Engineer: The target is a putative tagatose 6-phosphate kinase from Enterobacterales, possibly just one domain of it.

Target sequence: MKVGPALTFALREAIFALAQIEQELIAPENRSGCLAVIEEVMLDEPQYWKKYYRTGFNDSLLDIRYSLSDRIRYYWPHSRIKNSVETMMVNLQGVDIPLGMISQYLPKQFERIQSGELSAMPHQLIMDKIYDVLRAYRYGCAE

Starting minibinder: MSRREIREEVFRRYADRQERFLEENPNAPISELMVEAPKFDREASKATAELAEKLLEEMARRLRR

The two are predicted to dock like this:
């Protein structure tokens, strides 16, 4: 029996949610380009995903975001990707993210912000997404 | 012990480890968490497989009597 890559998927989901928020809030010349960098690196180095993802150009881009095969994990150490993610975090730390955007992209985190359990800071949003995985492990064990 | 119970025990133990790591490193850069997450995912998967293998061996012993 194989345990799924829940933390890898949670990070992918959170990073892409914040990348879309950054695109809406940050002027084009200051954006990290995080999503584009991930796509460019993975397309340029297809050896870790090409046997597992669909082969059409748009199909491979959809699989980068949504595939249940976690091939993205091989690319997390890439310096261009790490740098772009940290740039995105810095950019978003400097702005007020509208709660309406959080409610659409990260609805569980929105609920915790409304209850006072979480602040709307980008690092805390990603950390709470990781904690969602850990809560799911515990709720699945405790009846 | 069922397959569900095996997975729950493994996940509880590894969830405790990951929570401790996060509590000890509350300001860890996301780029560092990205590198660590697949390692944790692989460790949990390996531990689940090892526990399941021990359970199957124990069941085989009981059937042979």
């Amino acid at each position: 029996m194989k345990v799924g890559p829940a933390l890898t998927f949670a990070l992918r989901e959170a990073i892409f949610a914040l990348a879309q928020i950054e695109q809406e809030l940050i002027a084009p010349e200051n954006r990290s380009g995080c999503l584009a960098v991930i796509e460019e690196v993975m397309l340029d180095e297809p050896q870790y995903w090409k046997k597992y993802y669909r082969t059409g150009f748009n199909d491979s881009l959809l699989d980068i975001r949504y595939s249940l095969s976690d091939r993205i994990r091989y690319y997390w150490p890439h310096s261009r990707i790490k740098n772009s993610v940290e740039t995105m975090m810095v950019n978003l730390q400097g702005v007020d993210i509208p709660l309406g955007m959080i409610s659409q992209y990260l609805p569980k985190q929105f609920e915790r912000i409304q209850s006072g359990e979480l602040s709307a800071m980008p690092h805390q949003l990603i950390m709470d997404k990781i904690y969602d995985v850990l809560r799911a492990y515990r709720y699945g064990c405790a009846e | 012990m069922s397959r569900r119970e095996i997975r729950e025990e493994v996940f509880r133990r590894y969830a405790d480890r990951q929570e401790r790591f996060l509590e000890e490193n509350p300001n860890a850069p996301i780029s560092e968490l990205m590198v660590e997450a697949p390692k944790f995912d692989r460790e949990a998967s390996k531990a689940t497989a090892e526990l399941a293998e021990k359970l199957l061996e124990e069941m085989a012993r009981r059937l042979r009597r």

What is the site like?

Analyst: It is mostly helical, with a nonpolar stretch that includes target L7, V85, M89 and L134, and charged residues such as R73, E86 and R138. The binder lays two helices against it, joined by a loop. All structures and outcomes here are computed predictions, and none comes from an experiment.

Engineer: What does the first trial, M to W at position 34, do?

Analyst: It is predicted to impair binding severely. Binder M34, on the second helix, sits against target I15, W76 and V85. The variant cannot be placed reliably, so its contacts are unknown, but a rigid indole may not fit where flexible methionine does. The starting design remains the incumbent, the best so far.

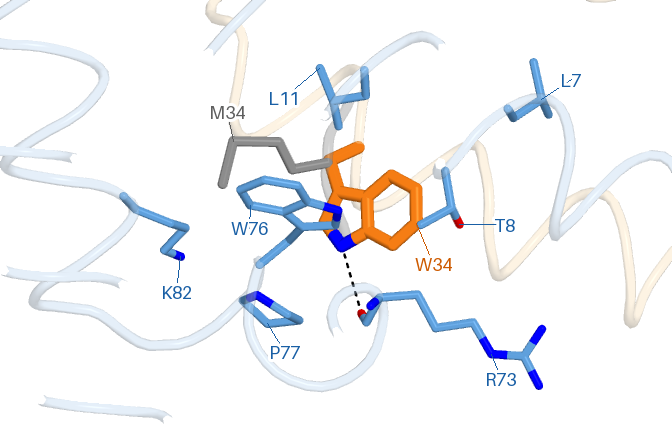
M to W at position 34, with the old side chain gray, the new one orange, and target residues including L11, W76 and K82 blue. Here and below, any dashes link polar atoms that lie close in one sampled model; the description keeps to bonds found in a majority of the models.

Engineer: What about A to S at position 15, S to L at 31 and A to D at 37?

Analyst: Together they are predicted to impair binding greatly, leaving no trustworthy arrangement. Binder A15 only grazes the target, but S31 hydrogen-bonds to target E86, and leucine lacks its hydroxyl. Aspartate at 37 would put a charge beside nonpolar target L7. Either could hurt, and the set is dropped.

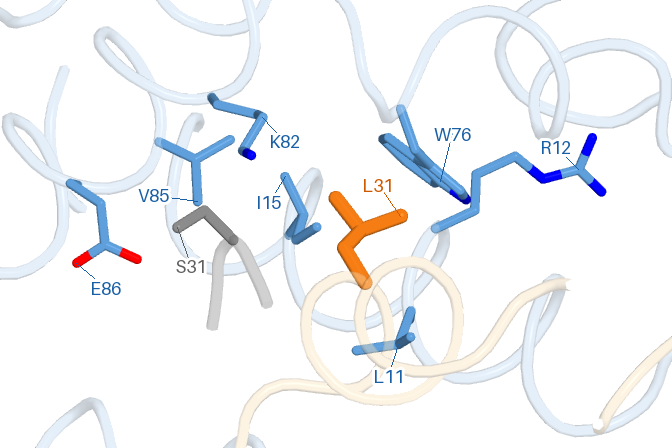
S to L at position 31, overlaid on the earlier pose, near target K82, V85 and E86.

Engineer: And A to E at position 44?

Analyst: This replacement is predicted to improve binding and gives a new incumbent. Alanine, on the second helix, scarcely reaches target V3, whereas the longer glutamate forms a salt bridge with target K2, the likely source of the gain. Elsewhere, binder F21 and L22 gain contact with target L7, and binder F11 trades target Y137 for P5.

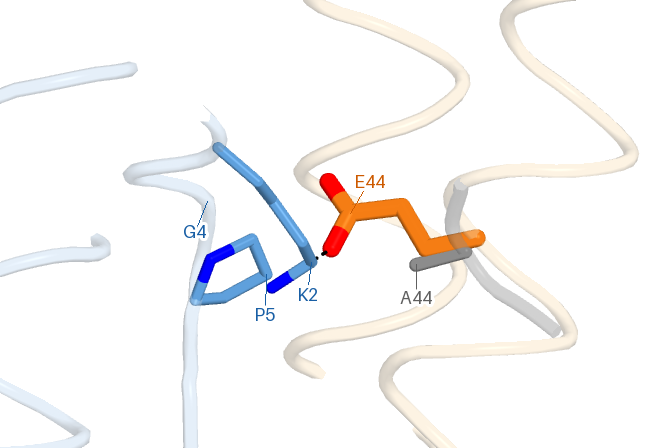
A to E at position 44, with the old binder overlaid on the new pose, beside target K2, G4 and P5.

Engineer: How does P to L at position 38 fare?

Analyst: It is predicted to impair binding, so proline stays. Proline touches target T8 and P77, while leucine reaches R73, Y74 and P77. On the first helix, however, binder Q18 loses its hydrogen bond to the backbone of target P5, and binder A15 leaves target R138. The larger side chain may shift the binder in a way this first helix accommodates poorly.

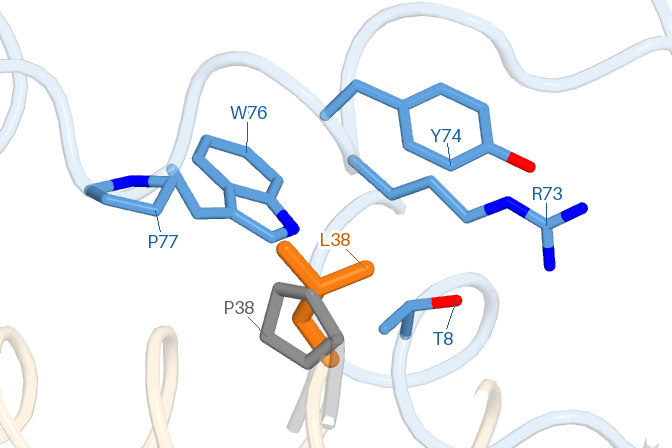
P to L at position 38, among target T8, R73, Y74 and P77.

Engineer: What comes of R to V at position 7?

Analyst: Predicted binding is essentially unchanged, and the incumbent stands. Neither side chain, early in the first helix, keeps a lasting contact with the target.

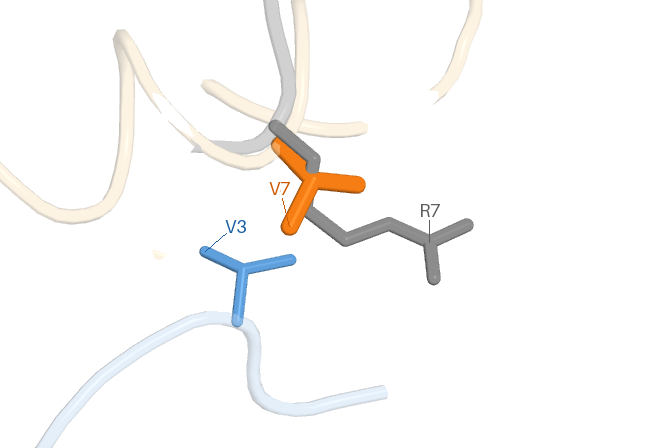
R to V at position 7, with target V3.

Engineer: And A to W at position 37?

Analyst: That is predicted to impair binding sharply and is discarded. Alanine lies against target L7 and T8. Tryptophan reaches L7, L11 and I130, but binder Q18 loses its hydrogen bonds to the target backbone at P5 and L7. This close approach of the second helix seems to suit a small nonpolar residue.

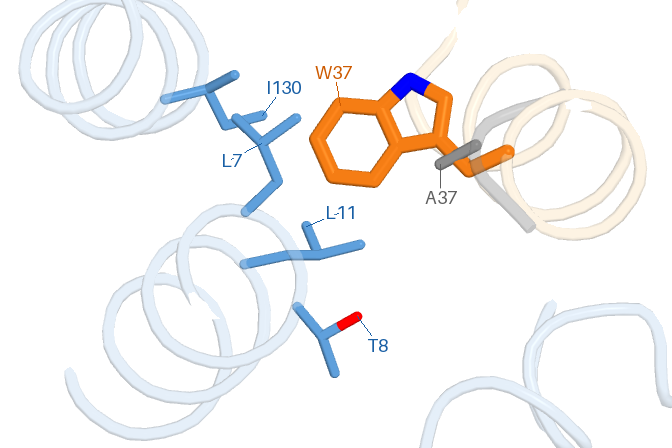
A to W at position 37, among target L7, T8, L11 and I130.

Engineer: What happens with I to L at position 30, V to F at 35 and A to S at 37?

Analyst: The combination is predicted to impair binding heavily, and no dependable complex emerges. In the incumbent, which stays, I30 nestles among target V85, M89 and I126, V35 meets target K82, and A37 faces target L7. Altered branching, an added ring or a new hydroxyl could each disturb the fit, and this trial cannot separate them.

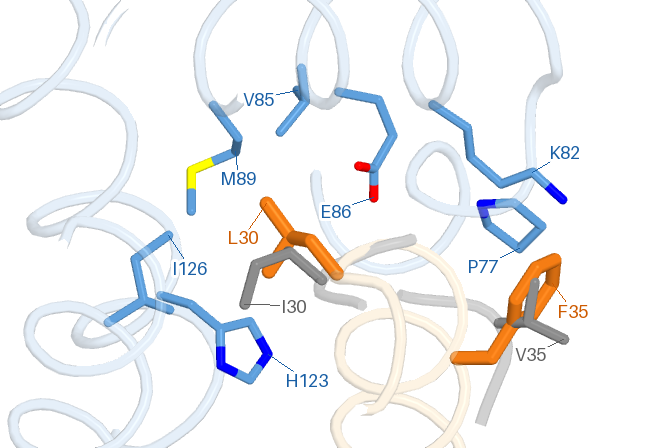
I to L at position 30 and V to F at 35, with target K82, V85, M89 and I126.

Engineer: How about F to A at position 11, Y to R at 14 and L to K at 33?

Analyst: These are also predicted to impair binding severely and are not kept. The variant's placement is uncertain. Alanine removes the ring that rests on target G4 and P5, and lysine brings charge to where leucine meets nonpolar target L11 and M127. Binder Y14 has no persistent target contact, though that does not make its replacement harmless.

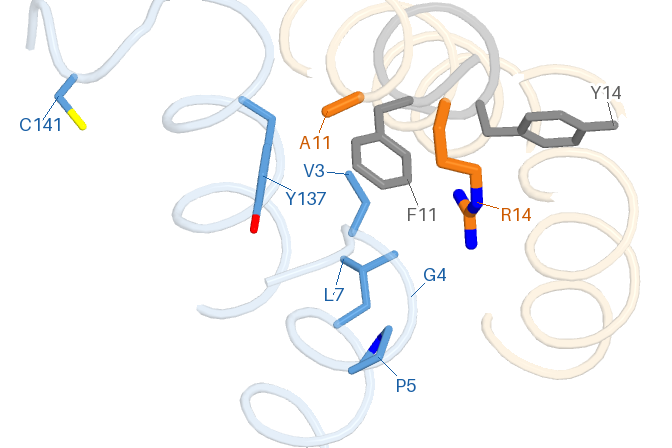
F to A at position 11 and Y to R at 14, with target V3, G4, P5 and Y137.

Engineer: What of F to S at position 11, L to V at 22 and A to I at 28?

Analyst: This set is predicted to improve binding and is carried forward. Binder S11 exchanges the ring's contacts for a hydrogen bond to the backbone of target V3. Binder V22 keeps target L7 and meets L134 in place of I130 and Y131. In the loop, I28 retains the backbone hydrogen bond to target H123 and adds nonpolar contact with M127. Any of these could contribute.

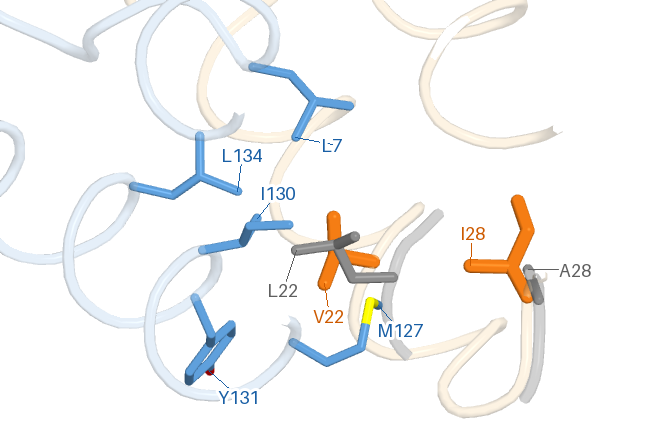
L to V at position 22 and A to I at 28, with target L7, M127, Y131 and L134.

Engineer: And Q to F at position 18, P to L at 38 and F to V at 40?

Analyst: Together they are predicted to improve binding, making a new incumbent. Binder F18 gives up glutamine's hydrogen bond to the target backbone and sets its ring among nonpolar L7, I130 and L134. Binder L38 again reaches target R73, Y74 and P77, while V40 largely withdraws from target L7.

Leucine at 38 is unfavorable alone in the earlier background, so context matters. Perhaps it is tolerated once position 18 no longer depends on precise hydrogen bonds, or perhaps the other replacements outweigh its cost.

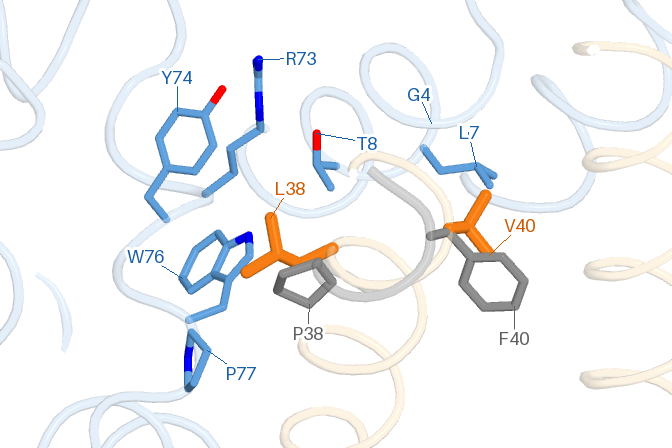
P to L at position 38 and F to V at 40, with target L7, R73, Y74 and P77.

Engineer: What follows from E to R at position 8, P to L at 29 and E to R at 57?

Analyst: Binding is predicted to stay about level, so none is adopted. Binder residue 8 moves from target C141 to E143, and L29 in the loop leans on target E86, which proline only brushes. Position 57 makes no stable contact either way.

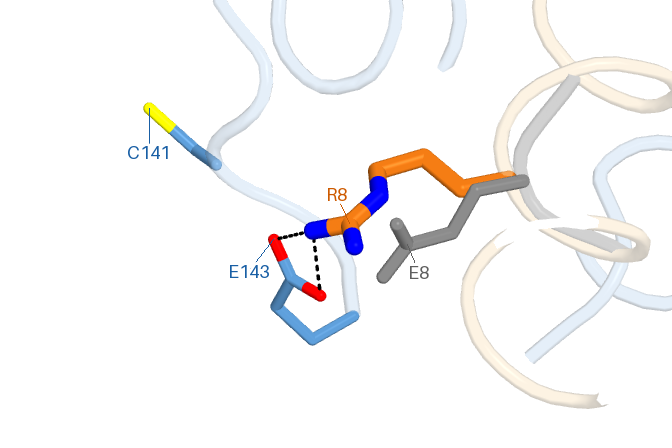
E to R at position 8, with target C141 and E143.

Engineer: And S to E at position 45?

Analyst: It makes little difference to predicted binding, and serine stays. Serine hydrogen-bonds to target K2, whereas glutamate hardly reaches it. That bond appears dispensable, and a nearby opposite charge does not guarantee a salt bridge.

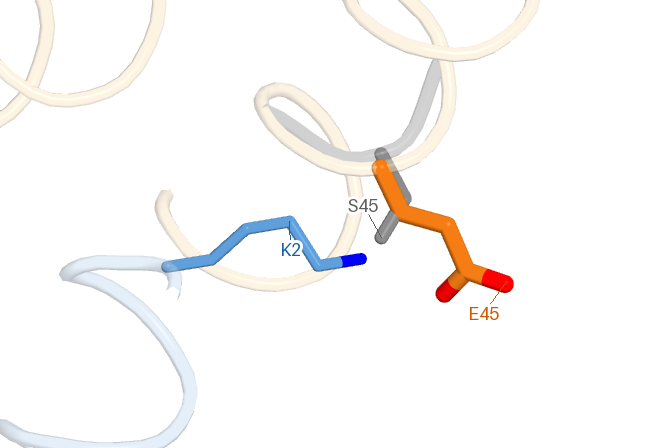
S to E at position 45, beside target K2.

Engineer: What does Y to R at position 14 do alone?

Analyst: It is predicted to impair binding, so tyrosine is retained. Both residues merely skim target V3, so their own contacts do not explain the result. Binder F18 loses touch with target I130, which may point to an indirect effect on how the first helix sits.

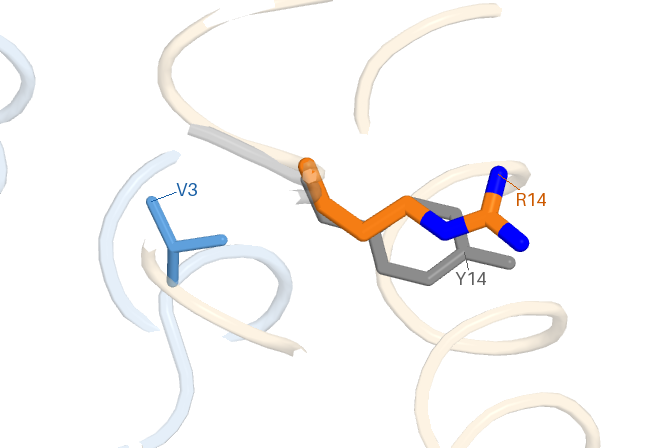
Y to R at position 14, near target V3.

Engineer: How about R to K at position 7, E to K at 19 and L to V at 33?

Analyst: Predicted binding holds roughly steady, and the incumbent is unchanged. Binder K7 loses arginine's contact with target K2. Reversing the charge at 19 removes the salt bridge to target R138, though lysine keeps L134 and adds Y139. Binder V33 keeps target M127 and adds L11. Either the salt bridge matters little or the new contacts offset its loss.

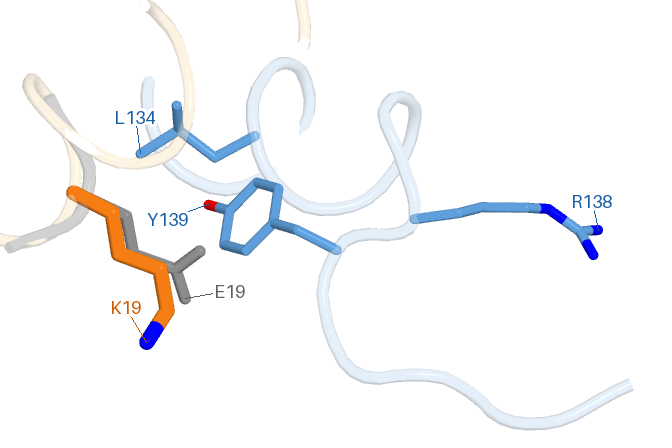
E to K at position 19, with target L134, R138 and Y139.

Engineer: What about R to V at position 7 on this incumbent?

Analyst: Again binding is predicted to be much the same, and arginine stays. It now lies against target K2, which valine only just reaches, so that contact between like charges seems to add little.

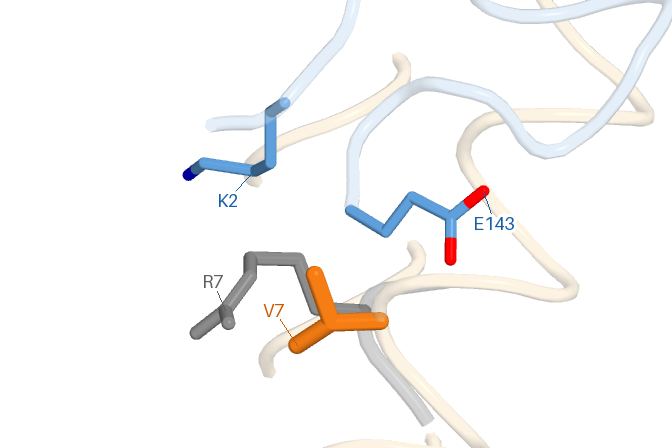
R to V at position 7, with target K2 and E143.

Engineer: And P to L at position 29, A to V at 52 and R to L at 61?

Analyst: No appreciable change in binding is predicted, and the set is left behind. Binder L29 again meets target E86, while positions 52 and 61, far along the second helix, do not engage the target before or after.

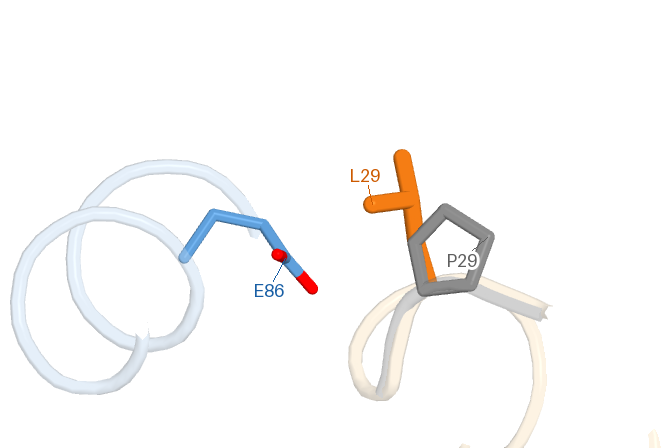
P to L at position 29, beside target E86.

Engineer: What happens when Y to R at position 14, P to L at 29 and S to E at 45 are combined?

Analyst: They are predicted to impair binding greatly, so the incumbent stands. Binder R14 now touches target L7 and hydrogen-bonds to Y137, where tyrosine only skims V3. Binder L29 meets target E86, and E45 swaps serine's bond to target K2 for a salt bridge with R73. These contacts do not explain the loss. Arginine at 14 is a suspect, but its penalty alone is smaller, so the replacements may interact.

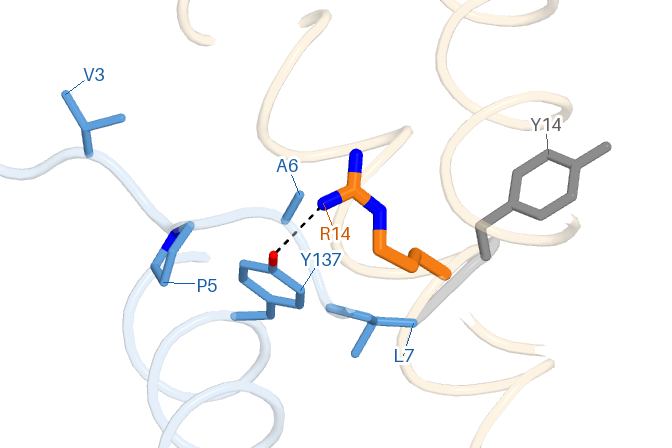
Y to R at position 14, with target V3, L7 and Y137.

Engineer: Which design comes out best overall?

Analyst: The incumbent carrying S11, F18, V22, I28, L38, V40 and E44. Together these replacements are predicted to improve binding greatly over the start, and the interface is modelled with confidence.

Final sequence: MSRREIREEVSRRYADRFERFVEENPNIPISELMVEALKVDREESKATAELAEKLLEEMARRLRR

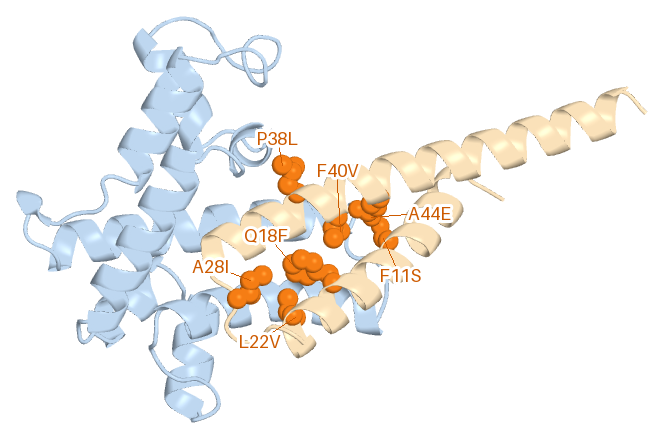
The whole final complex, with the target pale blue, the binder pale orange and side chains that differ from the start as orange spheres.

Engineer: So what does this target want from a binder?

Analyst: The predictions favor a nonpolar core with polar anchors. Binder F18 and V22 cover target L7, M127, I130, Y131 and L134, while binder I30 and M34 fit around target V85. Binder S31 hydrogen-bonds to target E86, the loop backbone at 28 holds target H123, and binder D41 pairs with target R73. Near the start of the target chain, binder S11 and E44 hydrogen-bond to its backbone. Glutamate at 44, beside target K2, is the only gain isolated to one replacement, and leucine at 38 is favored only in combination.

The predictions argue against tryptophan at 34 or 37 and arginine at 14. Less certainly, since the evidence comes from grouped replacements, they favor keeping isoleucine at 30, a hydroxyl at 31, and modest nonpolar side chains at 33 and 35.